# Editing a nanobody against an archaeal winged helix-turn-helix transcriptional regulator

Target: MKSHSVKRGENRDREILKYLAEQDWPVTTEMVAEKLGVSWNTAQTRLYKLMAEGKVRGRRVGRQNQWILSKNAKVDI

Starting nanobody, numbered sequentially: EVQLLESGGGLVQPGGSLRLSCAASGRTSSILAMGWFRQAPGKGREFVATIELGNGEAYYGDSVKGRFTISRDNSKNTAYLQMNSLRAEDTAVYYCAAFALVPGSRGSGEIAIYWGQGTQVTVSS

This is the structural model for those sequences.
């Protein structure tokens, strides 16, 4: 009936947020992909989803996207 | 600014198909990726699909994988969502999203999200 893949994606989202919380510096999509053991596209898509939910902020530096936790769900920067 | 206009929603029987379109206007050269999210009544907004505009790579939510296909036409600044084998649980308002660079502060280009107004898809049993 229900797929573990759906719950697996939400578990990956929690891992991303935990990983970002442990870092003092912004992390790249590549670093997230390596940490989680997933493809770059999978990591990038999870990060876009988390950004859409207001949980992370992104910026582009050169050819790389960099990510940090949002300070507060209410705060836009 | 980036403006997004969705179209193609409607009422369809289970097993049917619909094709959604999302036309972007404004600062369209700044768009890195486009995607679709959906929201059923009483539920949170659910990821459906994204496509990177530069290389055309697509990624899908598990609930739609194999049934939905996202594509783009960069010459028209438009993303499409082909929805096949529709089910009652696909009933939702579908929102187009664009992830675009804006002039950033402090020497970086921030990524911002722009949302469309939404288009209703109803799959009636």
């Amino acid at each position: 009936m229900k797929s573990h893949s759906v719950k697996r994606g939400e578990n990956r989202d929690r891992e991303i947020l935990k990983y970002l919380a442990e870092q003092d510096w912004p992390v790249t999509t590549e670093m997230v992909a390596e940490k989680l053991g997933v493809s770059w596209n999978t990591a990038q898509t999870r990060l876009y989803k988390l950004m859409a939910e207001g949980k992370v902020r992104g910026r582009r530096v050169g050819r790389q996207n960099q990510w940090i936790l949002s300070k507060n769900a209410k705060v836009d920067i | 600014e980036v403006q997004l206009l969705e179209s193609g929603g409607g009422l369809v029987q289970p097993g049917g198909s619909l094709r959604l379109s999302c036309a972007a206007s404004g600062r369209t050269s700044s768009i890195l990726a486009m995607g679709w999210f959906r929201q059923a009544p009483g539920k949170g907004r659910e990821f459906v699909a994204t496509i990177e505009l530069g290389n055309g790579e697509a990624y899908y939510g598990d609930s739609v994988k194999g049934r939905f296909t996202i594509s783009r036409d960069n010459s028209k600044n438009t993303a499409y969502l082909q929805m096949n084998s529709l089910r009652a649980e696909d009933t939702a308002v579908y929102y187009c999203a664009a992830f675009a660079l804006v002039p950033g502060s402090r020497g970086s280009g921030e990524i911002a999200i722009y949302w469309g107004q939404g288009t209703q898809v109803t799959v009636s049993s």

Every structure and binding outcome here was computed rather than measured.

## A33E/F99W/I113P

The binder's A33 (CDR1) and F99 (CDR3) rested against the target's Y48, and I113 (CDR3) against its M51 and A52. Editing all three greatly impaired predicted binding. E33 gained a hydrogen bond to the target's Q44, W99 reached M51, and P113 kept the old contacts, so the contacts alone did not explain the loss.

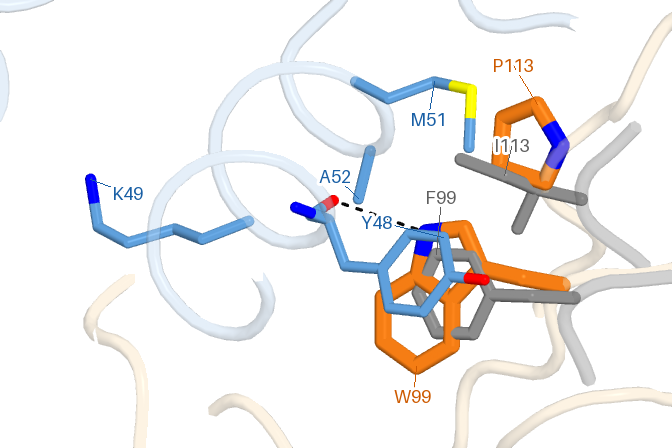
F99W and I113P near the target's Y48, K49, M51 and A52, with old side chains gray, new ones orange and target residues blue. Only one of the repeated predictions is pictured each time, with dashes for its possible hydrogen bonds; the text counts only contacts that most of the models share.

## G107D

G107, in CDR3, had no lasting contact with the target. Aspartate yielded a binder predicted to grip more firmly, and this became the best design so far. D107 only grazed the target's R60, V61 and G62, but its negative charge may have suited this arginine-rich stretch.

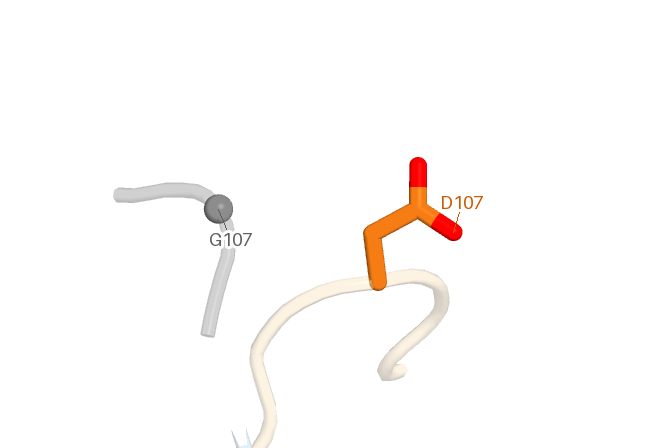
G107D, with the old binder laid onto the new pose and no target residue close enough to draw.

## Y59N/F99L/G109A

The binder's Y59 (CDR2) lay against the target's N41, T42 and T45, F99 touched Y48, and G109 (CDR3) made a backbone hydrogen bond with R60. Upon these edits, the complex was predicted to form far less readily. N59 touched only T45, and the binder lost its T50 hydrogen bond to T45 and its E110 salt bridge to the target's R57. Removing two aromatic rings may have loosened the fit, though no edit was isolated.

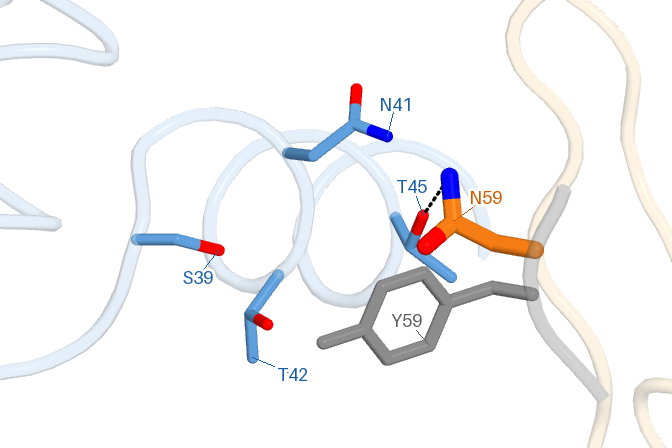
Y59N beside the target's S39, N41, T42 and T45.

## I111D

I111, in CDR3, nestled among the target's M51, G58, R59, N65 and W67, and hydrogen-bonded to G58 backbone to backbone. The variant was predicted to lower affinity sharply. D111 lost those contacts, the pose shifted, and the neighboring backbone bond to the target's R60 vanished. A charge was probably too costly to bury in this pocket.

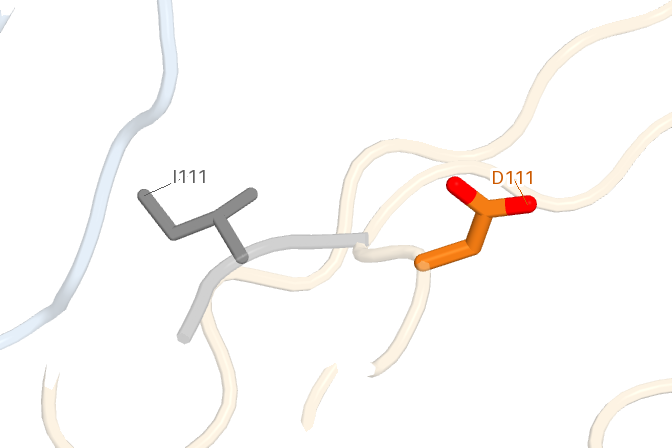
I111D, with the old binder laid onto the new pose and no target residue close enough to draw.

## Y59F/D107R/S108G

The binder's Y59 covered the target's N41, T42 and T45, while D107 and S108 skimmed the region around R60. The edited complex was predicted to bind less tightly than the best design so far. F59 kept the ring's contacts, G108 lost touch, and the binder's T50 lost its hydrogen bond. R107 put a positive charge near the target's R59, a plausible but unproven cause.

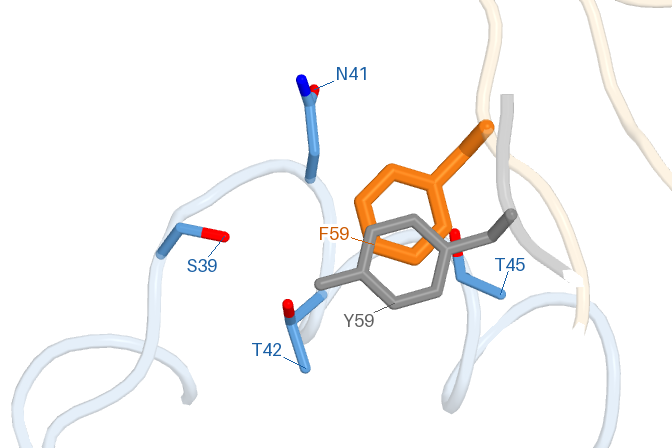
Y59F beside the target's S39, N41, T42 and T45.

## I113G

The binder's I113 leaned on the target's M51 and A52. Changing it to glycine severely impaired predicted binding. No reliable pose emerged, perhaps because glycine removed nonpolar contact and made CDR3 more flexible.

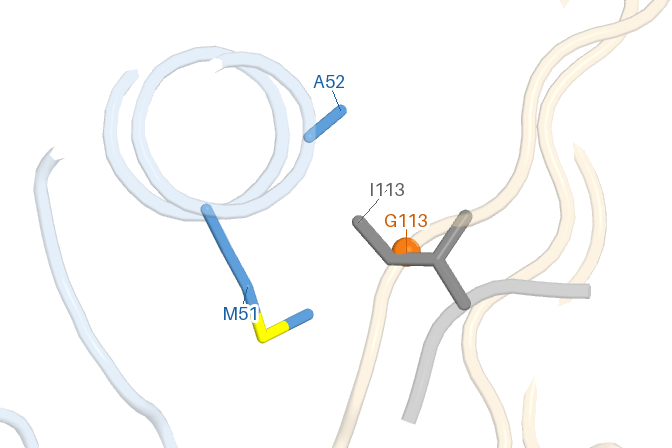
I113G near the target's M51 and A52.

## Y59H/L101Y/E110S

The binder's Y59 met the target's N41, T42 and T45, while in CDR3, L101 touched R60 and E110 paired with R57. These edits yielded a binder expected to grip less firmly. H59 and Y101 kept their partners, but S110 gave up the salt bridge. Either that loss or a poorer fit of the new rings could have been responsible.

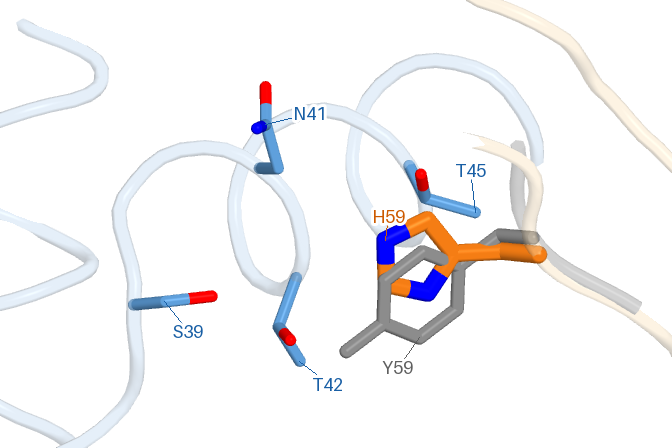
Y59H beside the target's S39, N41, T42 and T45.

## A33M

The binder's A33 sat against the target's Y48. With methionine there, the modelled complex formed far less readily. M33 still touched Y48, but the binder's T50, Y59 and L101 lost contacts with T45, T42 and R60, respectively. The position probably had little spare room, which would also fit the earlier variant containing A33E.

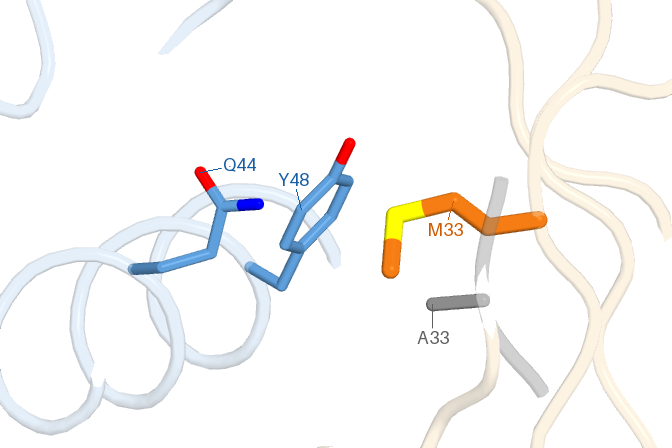
A33M near the target's Q44 and Y48.

## F99W

The binder's F99 lay against the target's Y48. Tryptophan alone was predicted to enhance affinity, and joined D107 in the best design so far. W99 spanned Y48 and M51 and hydrogen-bonded to the backbone of Y48, while I113 lost contact with M51. The larger ring and its NH donor likely suited this helix, suggesting that A33E, I113P or both had hurt the first variant.

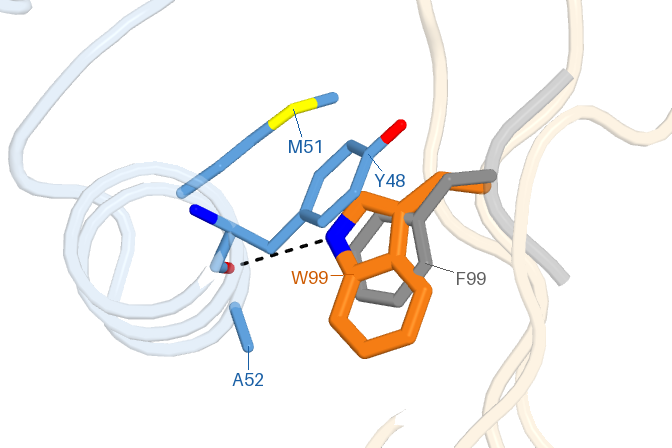
F99W beside the target's Y48, M51 and A52.

## I113V

The binder's I113 now touched only the target's A52. The valine variant was predicted to bind about as tightly as the best design so far, and was not kept. V113 preserved the contact, so a smaller branched side chain apparently sufficed.

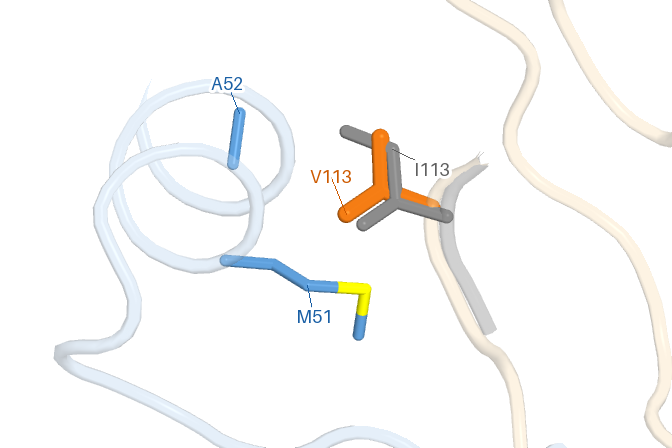
I113V near the target's M51 and A52.

## S108T

The binder's S108 just brushed the target's R60. Threonine had essentially no net effect on predicted binding and was left behind. T108 only grazed the target's R59 and R60, probably leaving its extra methyl group little to do.

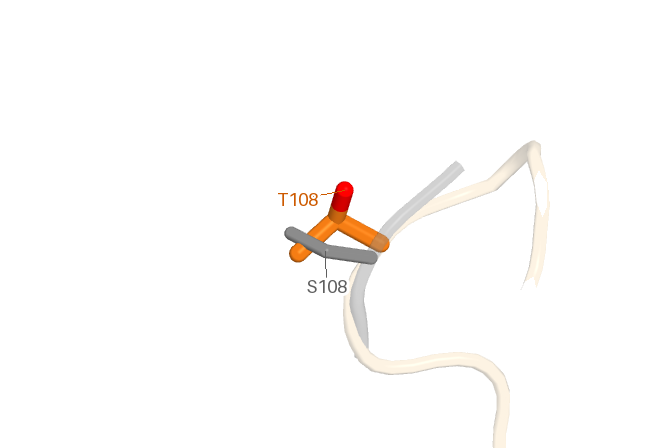
S108T, with no target residue close enough to draw.

## A58S/S108G/I113L

The backbone of the binder's A58 (CDR2) hydrogen-bonded to the target's N41, S108 skimmed R60, and I113 touched A52. The edits yielded a binder expected to grip about as firmly, and were not carried forward. S58 lost the bond, while L113 reached both M51 and A52. The changes may have been individually minor or may have canceled out.

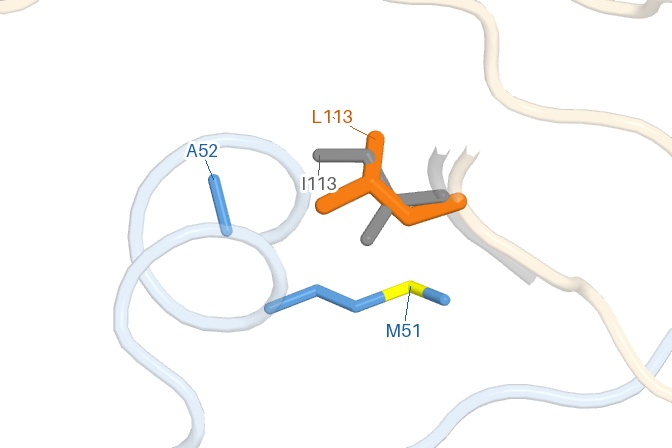
I113L near the target's M51 and A52.

## G54S/N55S/G109S

The binder's G54 and N55 (CDR2) made no persistent target contact, while G109 bonded through its backbone to the target's R60. Upon these edits, the complex was predicted to form more readily, and all three entered the best design so far. S54 and S55 stayed clear of the target, and S109 kept the backbone bond. The binder's I111 gained contact with W67, while E110 lost its salt bridge. Replacing glycines may have steadied the loops, but no single edit could be credited.

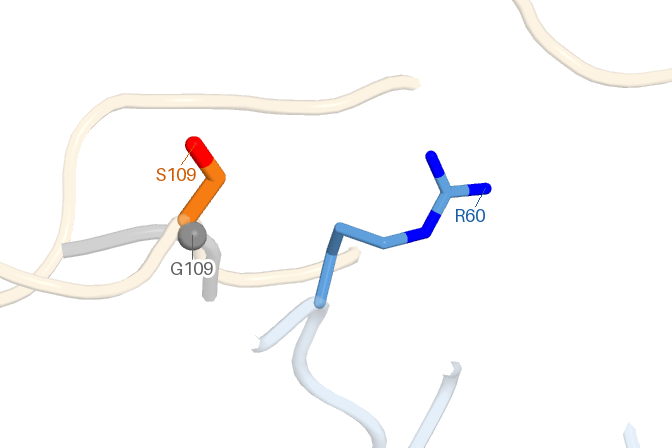
G109S beside the target's R60.

## S109Q

The binder's S109 held the backbone hydrogen bond to the target's R60. Glutamine was predicted to roughly preserve affinity, and serine stayed. Q109 made the same bond, as glycine and alanine had, suggesting that this contact depended little on the side chain.

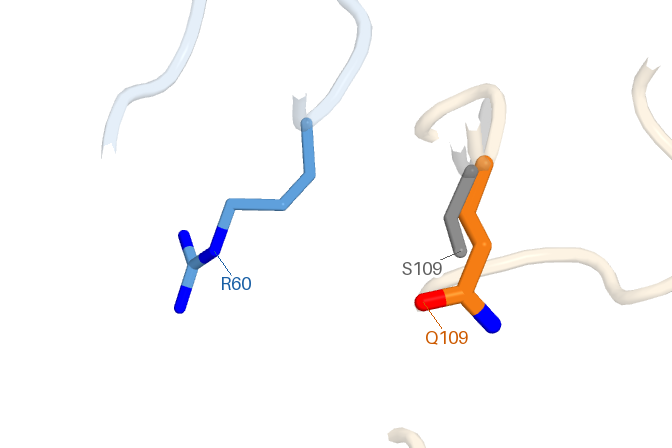
S109Q beside the target's R60.

## S108K

The binder's S108 lightly touched the target's R59, R60 and V61. The lysine variant was predicted to bind about as tightly as the best design so far, and was not adopted. K108 rested on V61 and brought a like charge near R59. These effects may have offset each other, or this peripheral position may simply have mattered little.

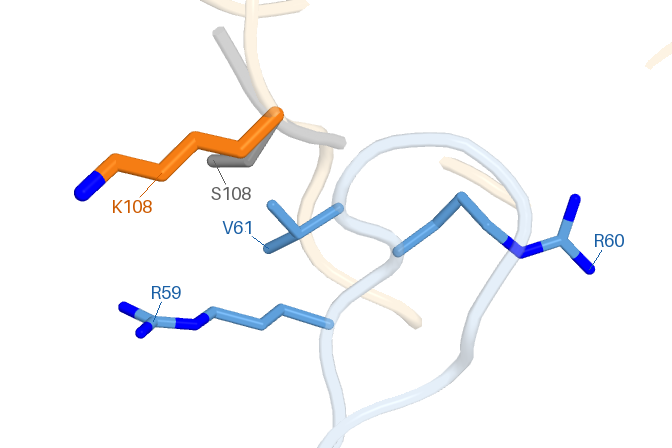
S108K near the target's R59, R60 and V61.

## L32Y/E52V/L101G

The binder's L32 (CDR1) grazed the target's Y48 and R60, its E52 (CDR2) hydrogen-bonded to Y48, and L101 lay against R60. Changing all three greatly impaired predicted binding. Y32 settled against R60, but V52 and G101 lost their contacts, and the binder's Y59 lost a hydrogen bond to R46. The E110 salt bridge returned without rescuing the variant. Giving up direct contacts with Y48 and R60 probably outweighed these gains.

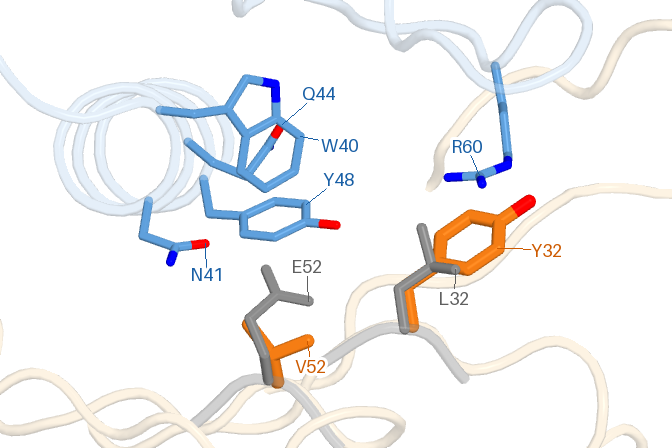
L32Y and E52V near the target's W40, N41, Q44, Y48 and R60.

## W99A

The binder's W99 covered the target's Y48 and M51 and bonded to the backbone of Y48. Alanine yielded a binder predicted to grip far less firmly. It had no dependable pose, suggesting that the large ring had anchored the interface.

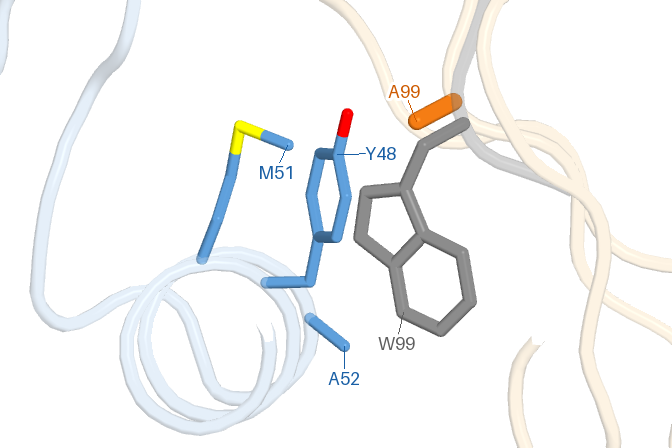
W99A near the target's Y48, M51 and A52.

## L101D

The binder's L101 rested on the target's R60. With aspartate, the modelled complex formed less readily, and the edit was dropped. D101 still touched R60, as did the binder's L32, but no salt bridge appeared. Leucine may have better matched the nonpolar stem of the arginine.

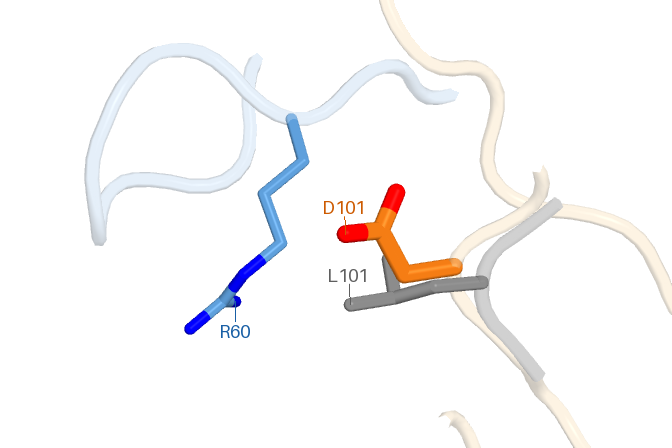
L101D beside the target's R60.

## What this target wants

The best design overall carried G54S/N55S/F99W/G107D/G109S and was predicted to bind far better than the start, with a confidently modelled interface.

Final nanobody: EVQLLESGGGLVQPGGSLRLSCAASGRTSSILAMGWFRQAPGKGREFVATIELSSGEAYYGDSVKGRFTISRDNSKNTAYLQMNSLRAEDTAVYYCAAWALVPGSRDSSEIAIYWGQGTQVTVSS

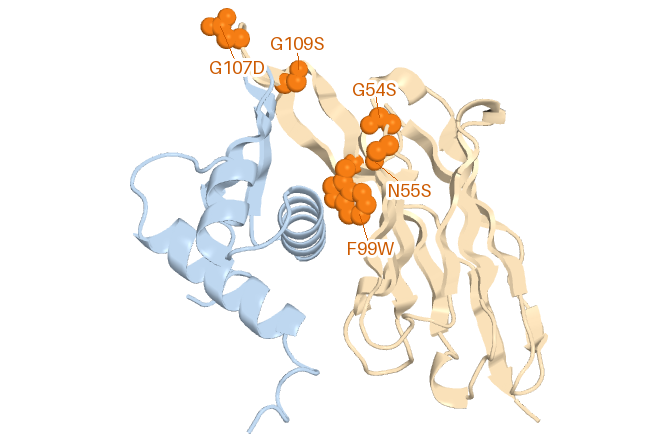
The final complex, with the target pale blue, the binder pale orange and side chains that differ from the start as orange spheres.

The predictions favored nonpolar anchors in CDR3. Tryptophan at binder position 99 suited the target's Y48 and M51, and isoleucine at 111 filled the pocket formed by M51, G58, R59, N65 and W67. Position 113 did well with isoleucine, valine or leucine against the target's A52, and leucine at 101 suited R60. The backbones of 109 and 111 paired with the target's strand at R60 and G58.

Along the target's helix, the models favored a small residue at binder position 33. The binder's T50, E52 and Y59 hydrogen-bonded to T45, Y48 and R46, respectively, and look worth keeping, though none was edited alone. Framework residues F37, F47 and W115 added contacts with that helix.

At the edge, the predictions preferred aspartate to glycine at binder position 107, tolerated varied side chains at 108 and 109, and did not require the E110 salt bridge. They argued against bulk at 33, stripping the side chain from 99 or 113, and aspartate at 101 or 111, even with target arginines nearby.